# Fitting a nanobody to a DUF3168 protein

The nanobody covers a mostly acidic surface of a DUF3168 domain-containing protein from Bacteroides, spanning a helix, the following loop and two strands.

Target sequence: MGKKSALSIEDDIYNTLVDVLPGIIKGTLYKKGTRPLDSSSEDAVIAISGGDSEQIQTIRAHINIYVPDINNGTGNLVEDKTRLKELADHDETIVEALNDALFEEYSFRLYKLTDSFAEPDMKQHFVNVNLEIERITF

Starting nanobody: QVQLVESGGGLVQAGDSLRLSCAASGRTFSRHPVGWFRQAPGKERERVASISPSGSRTDYADSVKGRFTISRDNAKRTLYLQMNTLKPEDTAVYYCAAADFRRYAYWGQGTQVTVSS

The two are predicted to dock like this:
């Protein structure tokens, strides 16, 4: 099996989730740095945020799911709380799909409370799903 | 969490088949990879087979490939091991176990399988 780079681990996660996320999100799944800057679609973005390269690789990653802000009836754009909650409630579904498809090479868990955050420059909010990952190399 | 109880062990002759069952309690059974392990007298416990949460992927020790089949029924919260073409070397206490992240954290008490020549 051997060690993998963050880029290869990202590919393994991406290749699993392209079959899962169309049933959850309305937009497109992207790897870090590949989402169009002008996208207003409900896209998901995978990013490896860190890790080590031991015989068991311990990796941190996240998935951000972007939701356009909505008009609140007064002309102001505000977060779409209903949609953000629906998406956040799928965090365990994502983890289960990863653990199932990448058995036994990988093990995944949520390590932070799934929450949402503003992306004000894009008039969007995003659900932030945080993953702790172990990958065996032997 | 998860409580596990094995059944189906017994005394059989070489060449016979035997089916082990593992009844699980706890509503999170379907979230866990699960497996069968065995320990012969004087030996360390070894993995026999493991199965992914949905049942879609399996892994077997080389010594049992082609003879043993692991399966799970998440609706019944049950894990199975079908053991065909049994050999005296398969004599052991068989344990079911469920994994939590990176380790098998939940274990049954075991069921004895004895294969006479």

Every structure here is modelled, and every verdict on binding is computed rather than measured. Numbering is sequential along each chain, with no antibody scheme.

Binder S52, S54 and S56 in CDR2 hydrogen-bond to target D100 on the helix. In the loop, target F103 lies against binder P33, S50, S52 and R57, while target E104 forms a salt bridge with framework R47. Binder F101 and R102 in CDR3 meet the strands. Each mutant is compared with the baseline, the best design so far.

## 1. S52→I and S56→E

With S52→I and S56→E, the nanobody is a far poorer predicted binder. Both serines hydrogen-bond to target D100 in the baseline, and the mutant has no reliable pose. Isoleucine cannot replace a hydroxyl, and glutamate may repel the aspartate.

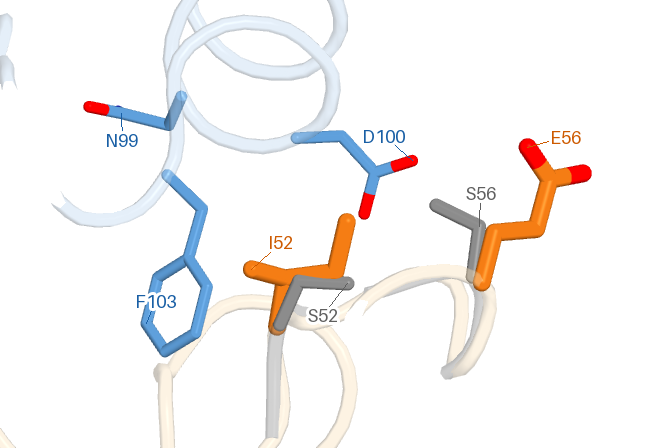
S52→I and S56→E overlaid on the baseline pose, with old side chains gray, new ones orange and target N99, D100 and F103 blue. Dashes in these pictures mark polar contacts in a single prediction; the text counts only contacts that most of the models share.

## 2. P53→V and D59→N

The P53→V, D59→N mutant ranks far worse. Binder P53 only grazes target N99 and D100, and neutralizing D59 should ease repulsion from target E104, so these contacts do not explain the result. Proline may shape CDR2, but the mutant's placement is too uncertain to tell.

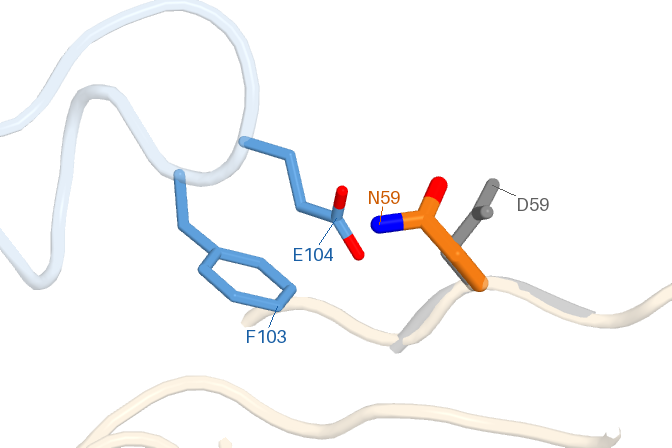
D59→N on the baseline pose, beside target F103 and E104.

## 3. S50→D and F101→L

Combining S50→D with F101→L gives a much poorer predicted binder, with no dependable pose. Binder S50 hydrogen-bonds to target E104, which aspartate would probably repel. Leucine also removes the ring that spans the target's strands, so either mutation could contribute.

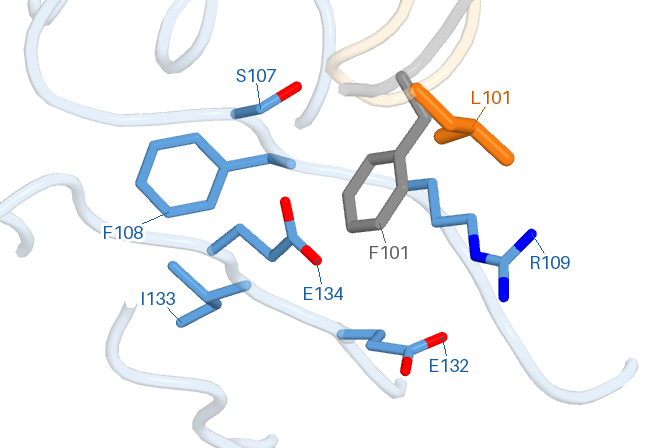
F101→L on the baseline pose, against target S107–R109 and E132–E134.

## 4. I51→F and F101→V

I51→F with F101→V ranks far worse and cannot be placed confidently. Binder I51 hardly reaches target F103, so extra bulk may disturb the nanobody's own packing. Valine is probably too short to cover the strands as binder F101 does.

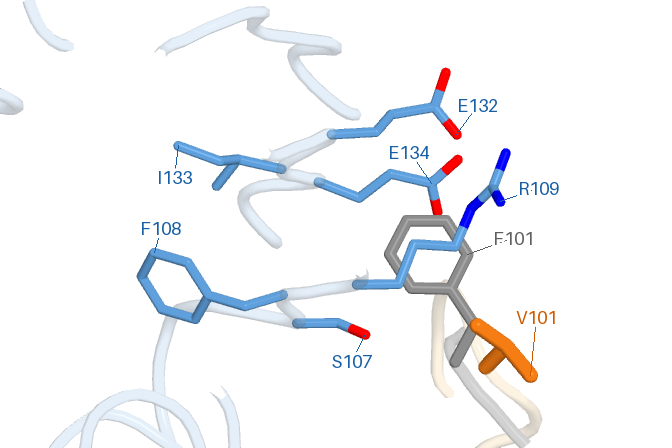
F101→V facing target S107–R109 and E132–E134.

## 5. S52→W and R102→N

The mutant carrying S52→W and R102→N is a far poorer predicted binder, and its pose is uncertain. Tryptophan may not fit where binder S52 meets target D100 and F103. Neutral asparagine cannot keep the salt bridge from binder R102 to target E134.

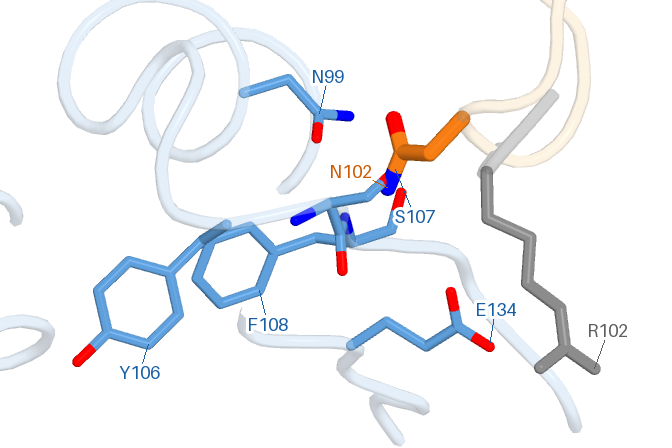
R102→N on the baseline pose, near target Y106, S107 and E134.

## 6. R57→K and R102→S

R57→K with R102→S ranks better and becomes the baseline. Lysine keeps arginine's hydrogen bond to the target A101 backbone and its packing against target F103. Serine exchanges the salt bridge with target E134 for a hydrogen bond, showing that this bridge is dispensable. The smaller side chains may settle more easily, though neither can be credited alone.

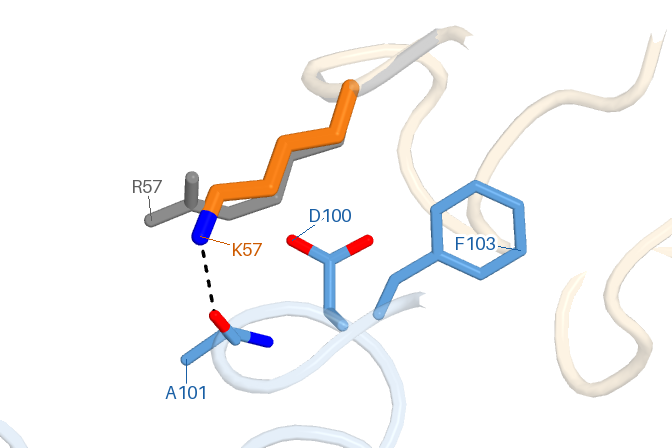
R57→K beside target D100, A101 and F103.

## 7. R31→K and S52→R

Introducing R31→K and S52→R makes a much poorer predicted binder, without a trustworthy pose. Binder R31 now only brushes target E92 and E96, and lysine preserves its charge. The likelier cause is arginine crowding the space that serine occupies between target D100 and F103.

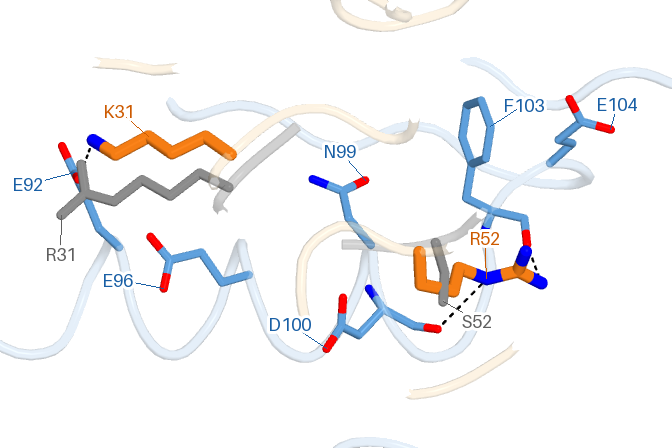
R31→K and S52→R with target E92, E96, D100 and F103.

## 8. R31→Y and S102→Y

The double tyrosine mutant, R31→Y and S102→Y, ranks far worse. Binder R31 is peripheral, whereas S102 hydrogen-bonds to target E134. A ring may not fit there, but no reliable pose is available to check.

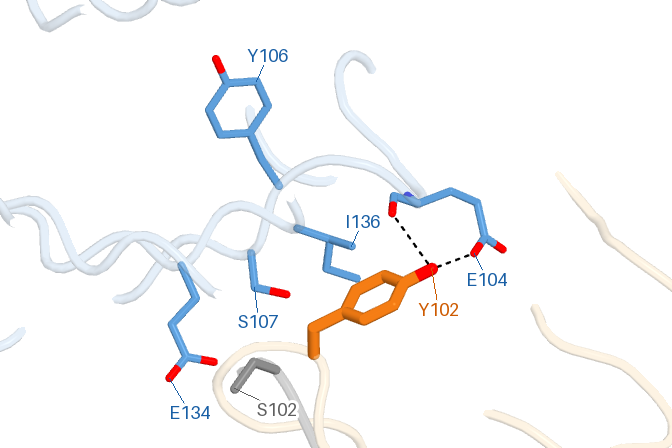
S102→Y near target Y106, S107, E134 and I136.

## 9. R31→D and F101→R

R31→D and F101→R yield a poorer predicted binder. Binder D31 makes no lasting contact. Binder R101 gains salt bridges to target E132 and E134, but approaches the positive target R109 and loses packing against target S107, F108 and I133. Charge pairing may be a poor substitute for aromatic coverage.

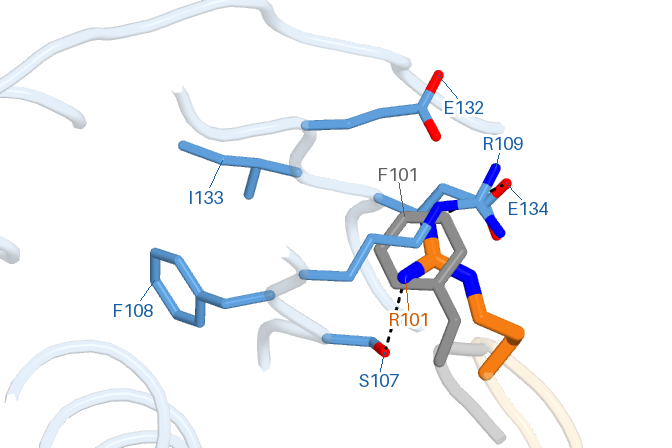
F101→R among target S107–R109 and E132–E134.

## 10. S54→N and S56→Q

With S54→N and S56→Q, the design ranks better, and both mutations are kept. Binder N54 retains the backbone and side-chain hydrogen bonds to target D100 and adds packing against it. Binder Q56 and S52 lose their bonds to that aspartate, suggesting that one well-fitted partner can suffice.

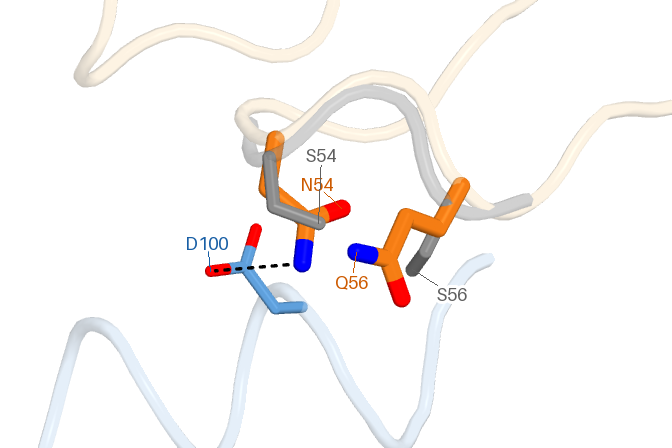
S54→N and S56→Q around target D100.

## 11. S52→V and N54→Y

A far poorer predicted binder results from S52→V and N54→Y, and its pose is unresolved. Tyrosine probably disrupts asparagine's fit to target D100, while branched valine may crowd target F103.

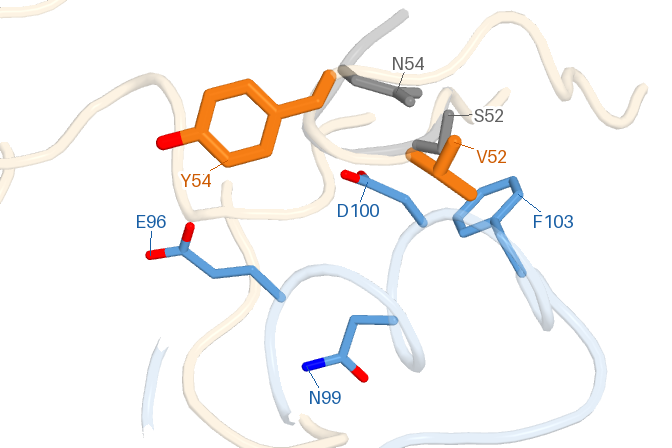
S52→V and N54→Y on the baseline pose, near target E96, N99, D100 and F103.

## 12. S52→A and D59→P

S52→A and D59→P give a better predicted binder, which becomes the baseline. Alanine preserves serine's contact with target F103, shedding a hydroxyl that no longer bonds to the target. Proline removes a negative charge beside target E104 and rests against both F103 and E104, a plausible source of the gain.

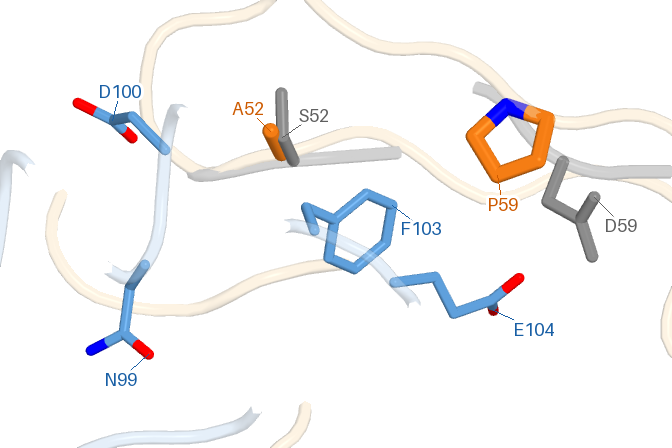
S52→A and D59→P beside target D100, F103 and E104.

## 13. F101→L and S102→I

The F101→L, S102→I mutant ranks worse. Leucine keeps most of the ring's contacts but misses target I133. Isoleucine adds packing against target I56, Y106, S107 and I136, yet hydrogen-bonds to target E134 only through its backbone. Binder D100 also gains a salt bridge to target R109. Losing the ring or the hydroxyl may outweigh these additions.

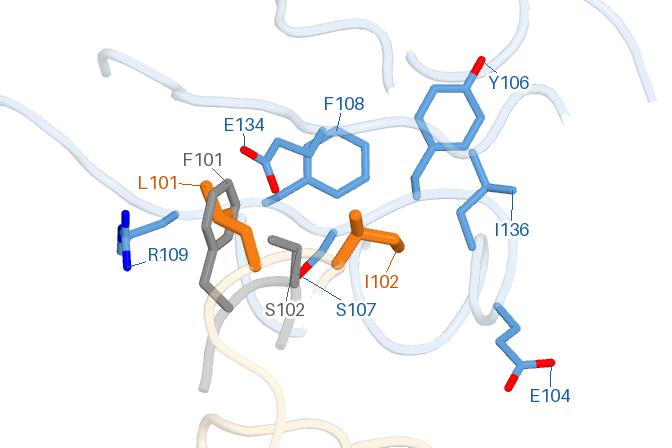
F101→L and S102→I against target Y106–R109, E134 and I136.

## 14. S50→H and P59→L

Together, S50→H and P59→L rank far worse. Leucine keeps proline's packing partners, but target E104 loses both its hydrogen bond from binder position 50 and its salt bridge with binder R47, which now touches target F138. The larger histidine may disrupt this polar network.

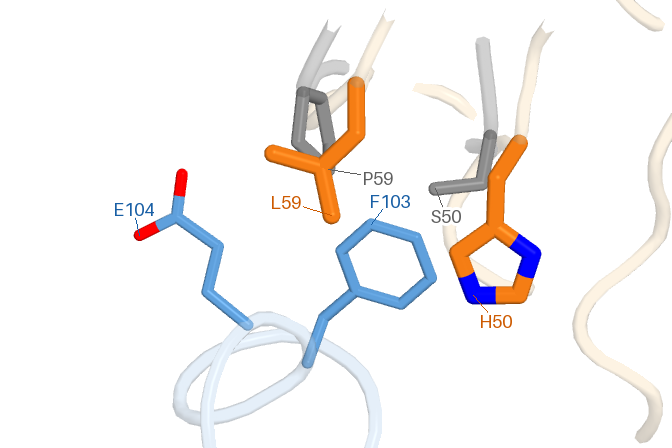
S50→H and P59→L next to target F103 and E104.

## 15. S50→G and I51→V

S50→G with I51→V is a poorer predicted binder. Glycine loses serine's hydrogen bond to target E104 and most of its contact with target F103. Binder position 51 remains marginal, so the missing serine is the likelier cause.

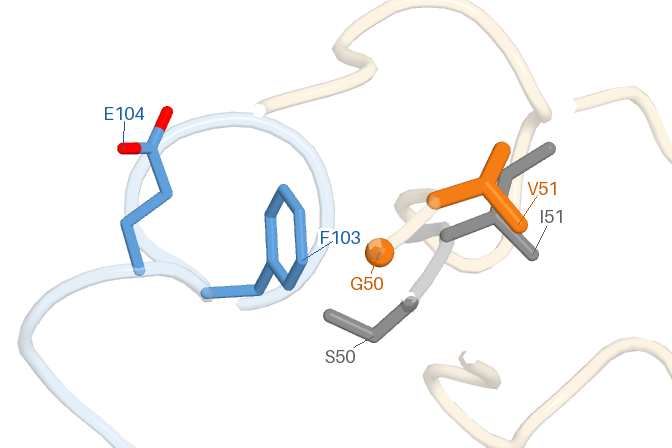
S50→G and I51→V near target F103 and E104.

## What the target wants

The best design is mutant 12, carrying S52→A, S54→N, S56→Q, R57→K, D59→P and R102→S. It ranks far better than the start, with moderate confidence in its predicted interface.

Final nanobody: QVQLVESGGGLVQAGDSLRLSCAASGRTFSRHPVGWFRQAPGKERERVASIAPNGQKTPYADSVKGRFTISRDNAKRTLYLQMNTLKPEDTAVYYCAAADFSRYAYWGQGTQVTVSS

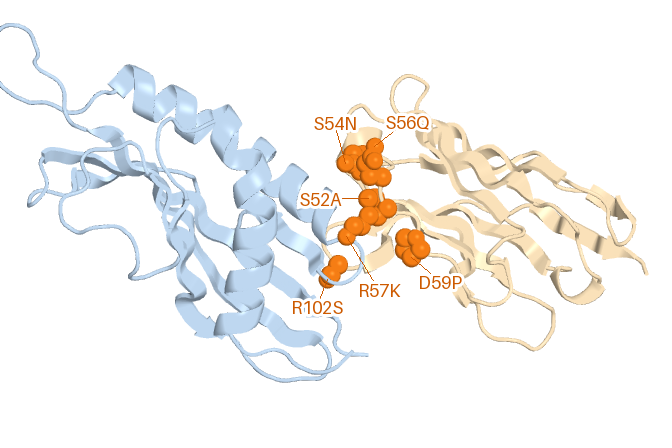
The final complex, with the target pale blue, the binder pale orange and mutated side chains as orange spheres.

The predictions favor enclosing target F103 with binder P33, S50, A52, K57 and P59. Position 52 is best kept small, since every mutant enlarging it ranks far worse, although each carries a second mutation. The target's acids suit well-placed polar partners: binder N54 for target D100, binder R47 and S50 for target E104, and binder S102 and R103 for target E134.

Across the strands, the predictions favor aromatic F101 on the binder, as no mutant replacing it matches its baseline. They also argue against acidic side chains facing target D100 or E104, and against bulky rings at binder positions 50, 52, 54 and 102.